Substitutions in a nanobody designed against Acinetobacter NlpE

The target is copper resistance protein NlpE from Acinetobacter: MKKYILKSLGLTMVLSALVACQTTPMPQKNAALGLLICEPNELCPIVQVSWNGQALDHVAIKVSLDSVQQNYDIQKITFSNGTEELSYGPTAKTTNRMYFGMHRSQNNFSIPTSLVHTLKGDNISMSVHTNQGTLERYIYKSGQESLIFQQLKSIRVQK

The starting binder is a 125-residue nanobody: QVQLVESGGGLVQTGGSLRLSCAASGRTSSINAIGWFRQAPGKEREFVSSIYWIGGITFYANSVKGRFTISRDNAKNTVYLQMNSLKAEDTAVYYCAALVNRDDIPDPDDTEVYWGQGTQVTVSS

Predicted complex (target, then binder):
């Protein structure tokens, strides 16, 4: 004589599922301790791409230069396909600290999420302009993709 | 968690050679770099050499450049330091250290450093 309530609970759970229709798409993870296309023994910038879910027309770029001997002042980044150039100034001042036995110089930039979809070519470079000179490295070269290029390509463009 | 085990230290005459090994285990997929540091009696620990996991980019302190070579065996998760033309000034305890991401999100500023227990190198004159 103890029959149960279990069958009525199933109908209640069906109604609860309707609230889950508003799940926000999970944002793509945006961190690459990526390199540009660099040769052995050359200074290779470390680049991290990030964004927040509220401002999707731009991404943040953190540029780091590690050196045993010196600090850098990171002043500008430029993207080029050989005929067109897009340059961006920093959003902060260069920071310098000791990191894993080396001088780490860092700065931050903001670039459009559409950059790699707008800037077309067989060879695409990123230049890091410093007080010690300009470091130009490919991010895309004849079908070879750098980690930063892959990261930028995977970011969904709004508008 | 990452564990590091150094080996290959010992006693050697000036001008001799040694090869140190640093074997990594645990969360080795999260390693960004492995480096060698050394501490002589009465001195602060100093940087010797490092190798980044991505790209294999290497760094050397000026005092060892041209004499020491860092290399990596990906199959064994092991980093080597070949030390040639050893001098009395190279006498120290040598430590390997690993830079490890805290999570699966690579962030160069959100890392942990793991240290080995050290191996003694003594260069006799």

Positions are numbered sequentially along each chain, without an antibody numbering scheme. All structures and binding outcomes here are computed, not measured.

The site is a set of target strands and neighboring loops. Target F100 is surrounded by binder A33, F37, S50, A97, L99 and V113. The binder's CDR2 lies against target L33, L35, I46, D66 and M102, while CDR3 places D107 and D109 by the target's basic K62 and R97. Each round modifies the best design so far, which I call the template.

Round 1 is D to E at position 109, and predicted affinity is similar to the template's. Binder D109 forms salt bridges with target K62 and R97 and hydrogen-bonds to Q106. The longer glutamate keeps R97 and Q106 but gives up K62. Binder D107 also pairs with that lysine, which may explain the tolerance. The template keeps D109.

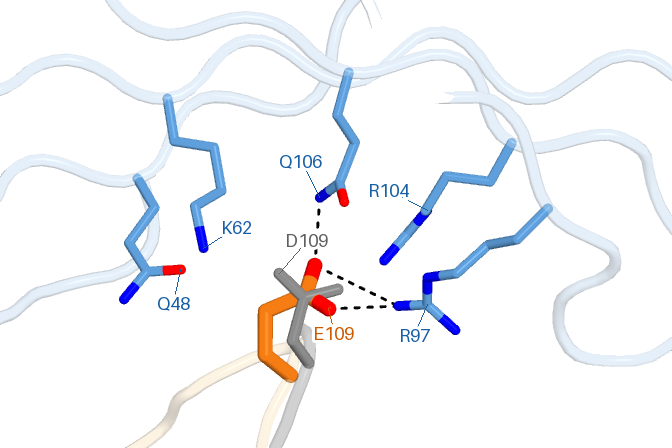
D to E at binder position 109, with the old side chain in gray, the new one in orange, and target residues including K62, R97 and Q106 in blue. Here and below, any dashes link polar atoms that lie close in one sampled model; the description keeps to bonds found in a majority of the models.

Round 2 combines I to L at position 34 with L to F at position 99, and the modeled hold on the target is looser. In CDR1, I34 only grazes target F100, and leucine makes no consistent contact. In CDR3, phenylalanine rests against target Y99 and F100 just as leucine does, so its extra bulk finds no new partner. These contacts do not show which substitution is responsible, and neither is kept.

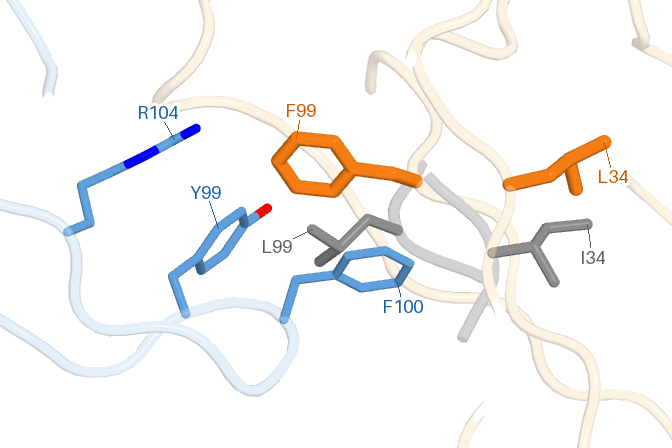
L to F at position 99 and I to L at position 34, with target Y99, F100 and R104.

Round 3 tries G to Q at position 35 with I to K at position 57, a pair predicted to be detrimental. The lysine trades isoleucine's nonpolar contact with target L35 for a hydrogen bond to the backbone of target E42. The glutamine only brushes target F100 and M102, yet binder A33 and A97 lose F100, and binder F37 loses G101. A side chain at position 35 may crowd the space around F100, though the pair does not isolate that. Both are dropped.

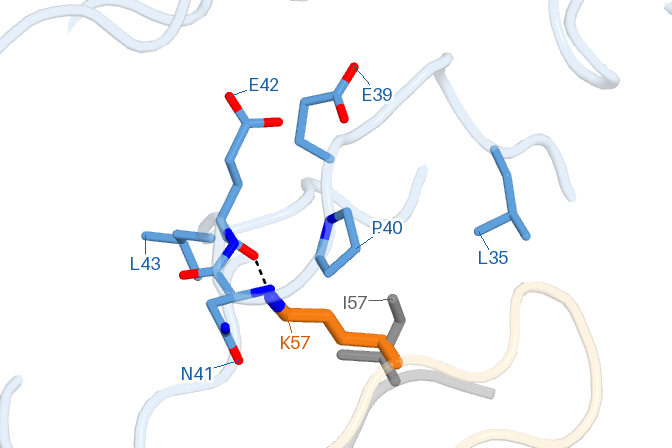
I to K at position 57, with target L35 and the stretch from E39 to L43.

Round 4 is L to D at position 99, and modeling suggests that the binder gains a great deal of affinity. Aspartate still lies against target Y99 and F100, and adds a hydrogen bond to Y99 that leucine's side chain cannot make. Elsewhere, binder Y52 now touches target Y99, and binder P108 gains a backbone hydrogen bond to target R97. My inference is that a short polar group fits beside the tyrosine and helps the neighboring loops settle. D99 enters the template.

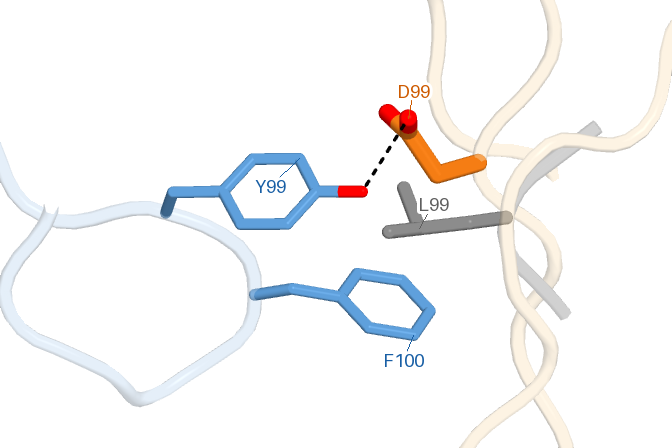
L to D at position 99, with target Y99 and F100.

Round 5 examines I to V at position 34 with I to P at position 54, and predicted binding is diminished. Valine, like isoleucine, has only a glancing contact with target F100. Binder I54 covers target L33, G34 and L35, whereas proline misses G34, and binder I57 also comes off target L35. Proline's constrained backbone could be reshaping CDR2, although the valine may contribute too. The template stays as it is.

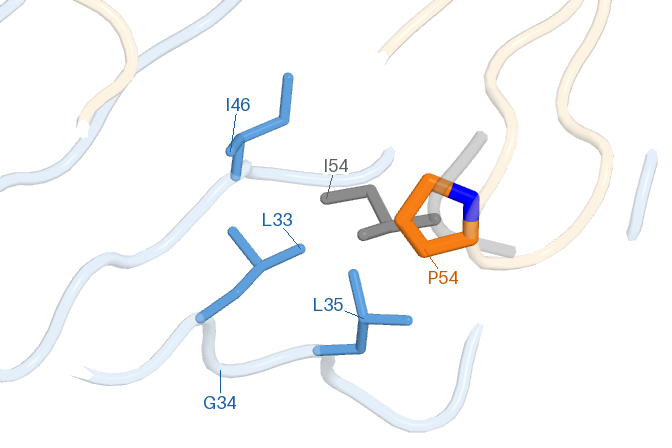
I to P at position 54, with target L33, G34, L35 and I46.

Round 6 is Y to E at position 52, and predicted affinity is severely compromised. Binder Y52 sits against target I46, D66, Y99 and M102 and hydrogen-bonds to D66. Glutamate retains only the I46 packing and puts a negative charge close to D66. Binder I57 and F59 also lose target L35 and V68, respectively. Charge repulsion on top of lost packing is the likely explanation, and Y52 stays.

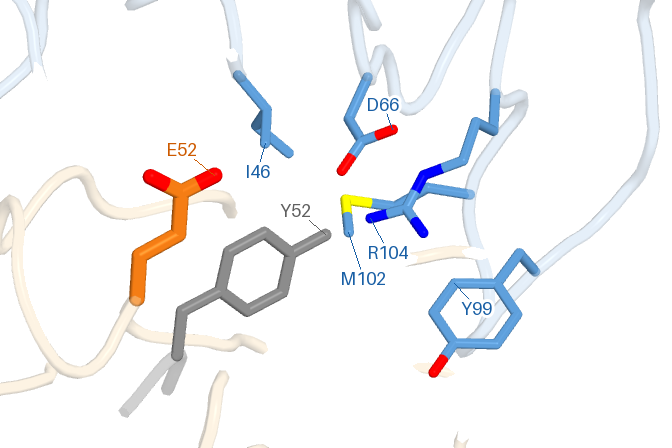
Y to E at position 52, with target I46, D66, Y99 and M102.

Round 7 pairs Y to R at position 52 with P to I at position 108, giving a computed affinity similar to the template's. Arginine loses target Y99 and M102 but keeps I46, forms a salt bridge with D66 and hydrogen-bonds to the backbone of C44. Isoleucine at 108 touches target I46 and K62 and leaves L33, with backbone hydrogen bonds to Q48 and R104 in place of R97 and R104. The contrast with round 6 suggests that position 52 should complement D66, though these two substitutions could be offsetting each other. Neither is adopted.

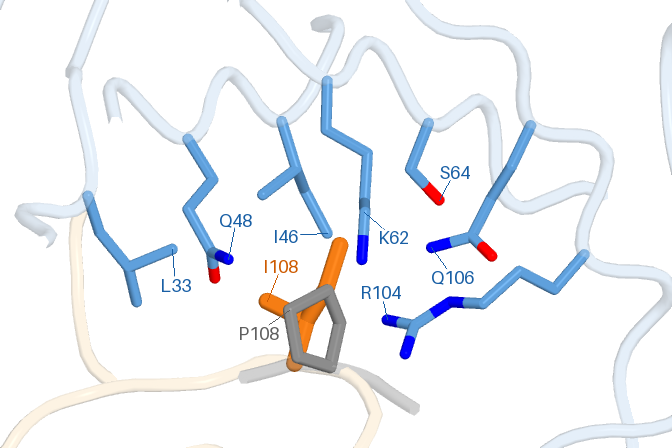
P to I at position 108, with target residues including L33, I46, Q48, K62 and R104.

Round 8 makes I to L at position 54 and I to R at position 57, and the predicted hold is tighter. Leucine keeps target G34 and L35 and exchanges L33 for I46. Arginine keeps the contact with target L35, adds C44, and hydrogen-bonds to the backbones of E39 and E42. Its long stem can pack while its tip donates hydrogen bonds, whereas the lysine in round 3 reaches E42 but loses L35. That is a plausible advantage, but neither substitution is tested alone. L54 and R57 both join the template.

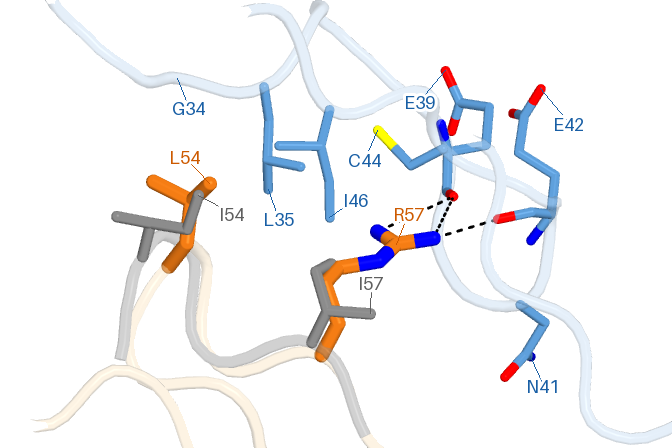
I to R at position 57 and I to L at position 54, with target residues including L35, E39, E42, C44 and I46.

Round 9 is D to N at position 110, which the model finds inconsequential. Neither side chain has a lasting contact with the target. Although position 110 directly follows the salt-bridging D109, its charge appears to matter little. The template retains D110.

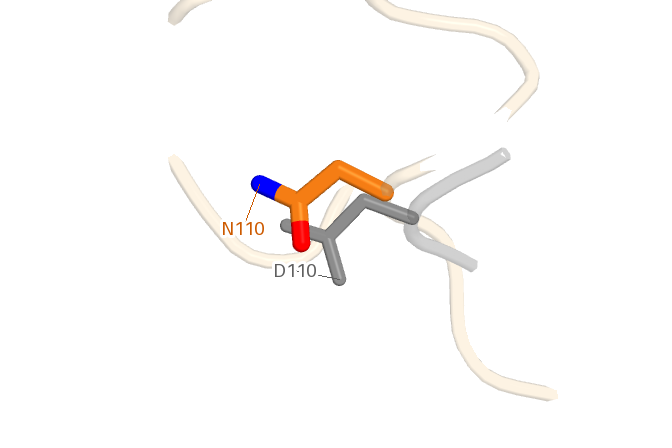
D to N at position 110, with no target residue near enough to be drawn.

Round 10 brings G to T at position 55 and D to H at position 99, and the binder is modeled to lose much of its affinity. Histidine stays against target Y99 and F100 but lacks aspartate's hydrogen bond. Threonine makes real contact with target L35, which glycine only skims, but binder L54 loses target G34, L35 and I46. Either disturbance could account for the loss, and both substitutions are discarded.

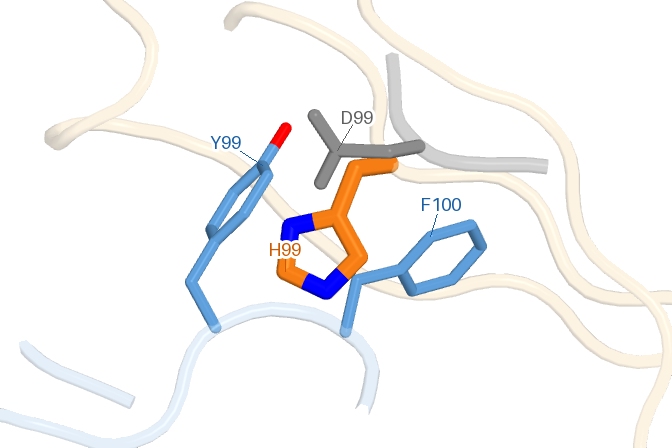
D to H at position 99, with target Y99 and F100.

Round 11 looks at D to E at position 99, and predicted binding is greatly diminished. Glutamate preserves the packing on target Y99 and F100 and the hydrogen bond to Y99, and even adds a salt bridge with R104. Binder F47 loses target M102 and binder L54 loses I46, but other contacts appear, so the contacts do not readily explain so large a drop. Charge and a hydrogen bond are apparently not enough, and I suspect that aspartate's shorter reach matters. D99 remains.

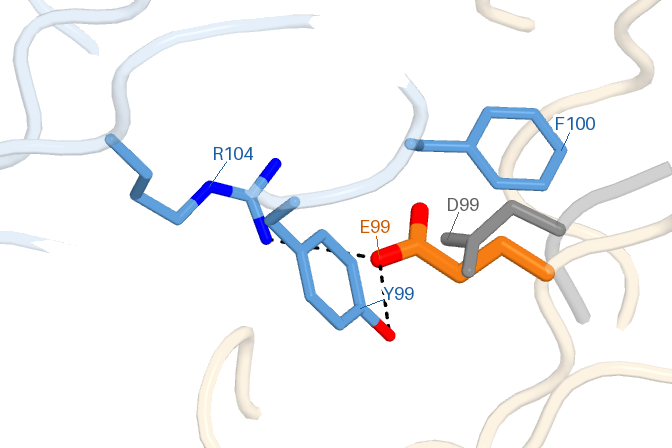
D to E at position 99, with target Y99, F100 and R104.

Round 12 combines L to Y at position 54 with D to P at position 99, leaving computed affinity heavily compromised. Tyrosine touches target L33 and L35 but gives up G34 and I46. Proline keeps only target F100, losing both the packing and the hydrogen bond with Y99. The two supporting contacts gained in round 4, binder Y52 to target Y99 and binder P108 to target R97, also disappear. This fits an organizing role for D99, though the tyrosine may share the blame. Neither is kept.

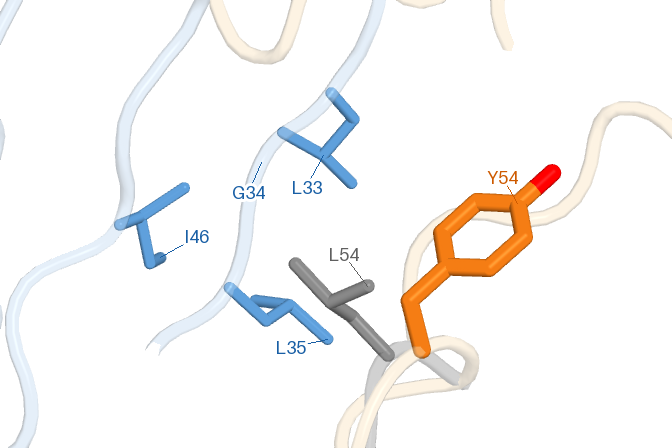
L to Y at position 54, with target L33, G34, L35 and I46.

Round 13 is Y to G at position 52 with F to W at position 59, and predicted affinity is lower than the template's. Glycine loses all of tyrosine's contacts with target I46, D66 and Y99. Tryptophan keeps phenylalanine's contact with target M102, extends to D66 and V68, and hydrogen-bonds to the D66 backbone. The larger ring may partly make up for the missing tyrosine, but its own effect is not separable. The template is unchanged.

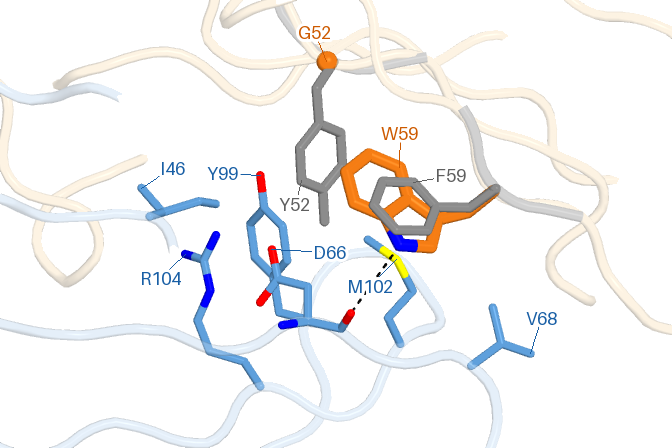
F to W at position 59 and Y to G at position 52, with target residues including I46, D66, V68, Y99 and M102.

Round 14 puts F to I at position 59 together with D to E at position 99, and the expected hold is much looser. Isoleucine keeps target M102 and adds V68. Glutamate again pairs with target R104, this time without the hydrogen bond to Y99, and binder Y52 loses its packing on target I46, D66 and Y99. Since E99 alone causes a large predicted loss, this says little about I59. Both are dropped.

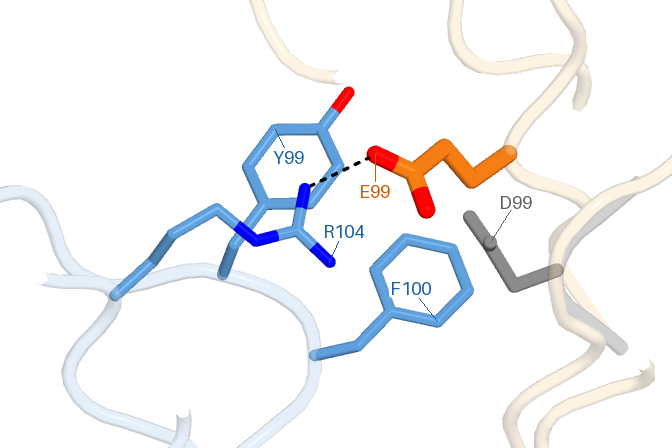
D to E at position 99, with target Y99, F100 and R104.

Round 15 tries G to Y at position 35 with P to A at position 108, and the predicted verdict is strongly detrimental. Tyrosine presses against target F100, but binder A33 and S50 lose that ring, which recalls the apparent crowding in round 3. Alanine gives up proline's packing on target L33 and its backbone hydrogen bonds to R97 and R104, bonding to Q48 instead. Both substitutions could contribute, and neither is carried forward.

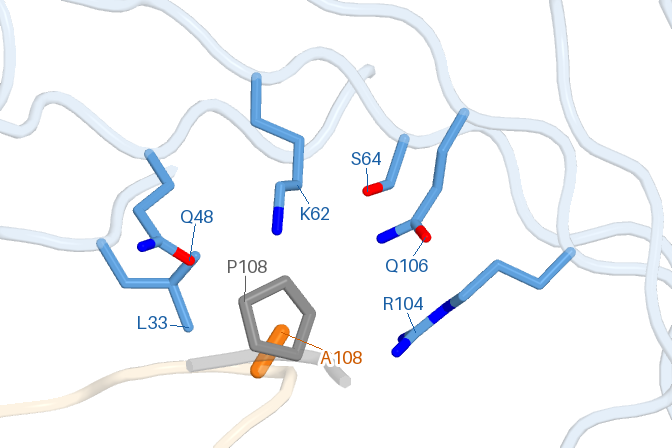
P to A at position 108, with target residues including L33, Q48, K62 and R104.

The best design is the round 8 template, carrying I to L at position 54, I to R at position 57 and L to D at position 99. It is predicted to bind far better than the start, with a confidently modeled interface: QVQLVESGGGLVQTGGSLRLSCAASGRTSSINAIGWFRQAPGKEREFVSSIYWLGGRTFYANSVKGRFTISRDNAKNTVYLQMNSLKAEDTAVYYCAADVNRDDIPDPDDTEVYWGQGTQVTVSS

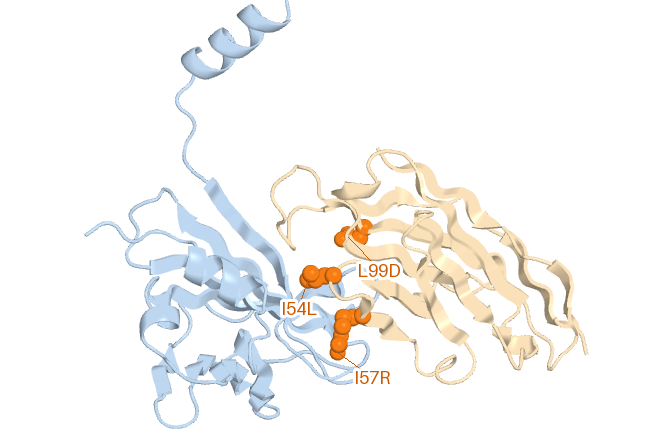
The whole final complex, with the target in pale blue, the binder in pale orange and the side chains that differ from the start as orange spheres.

For this target, the predictions favor enclosing F100 with binder A33, F37, S50, A97 and V113, and leaving glycine at binder position 35, where both larger residues occur in losing pairs. The clearest preference is aspartate at binder position 99, hydrogen-bonded to target Y99. Leucine and glutamate each do much worse there in single substitutions.

In CDR2, the predictions favor a side chain at 52 that packs on target I46 and can donate a hydrogen bond to D66. Tyrosine does this, arginine is tolerated in the one pair tested, and glutamate is the residue to avoid. Binder L54 and R57 are favored together, covering the nonpolar patch around target L35 and reaching the backbone of target E39 and E42.

In CDR3, the favored design keeps acidic residues at 107 and 109 facing target K62 and R97, with proline between them resting on target L33. Glutamate at 109 or asparagine at 110 makes little predicted difference. An added contact is not enough reason to keep a substitution, since several variants gain one and still lose predicted affinity.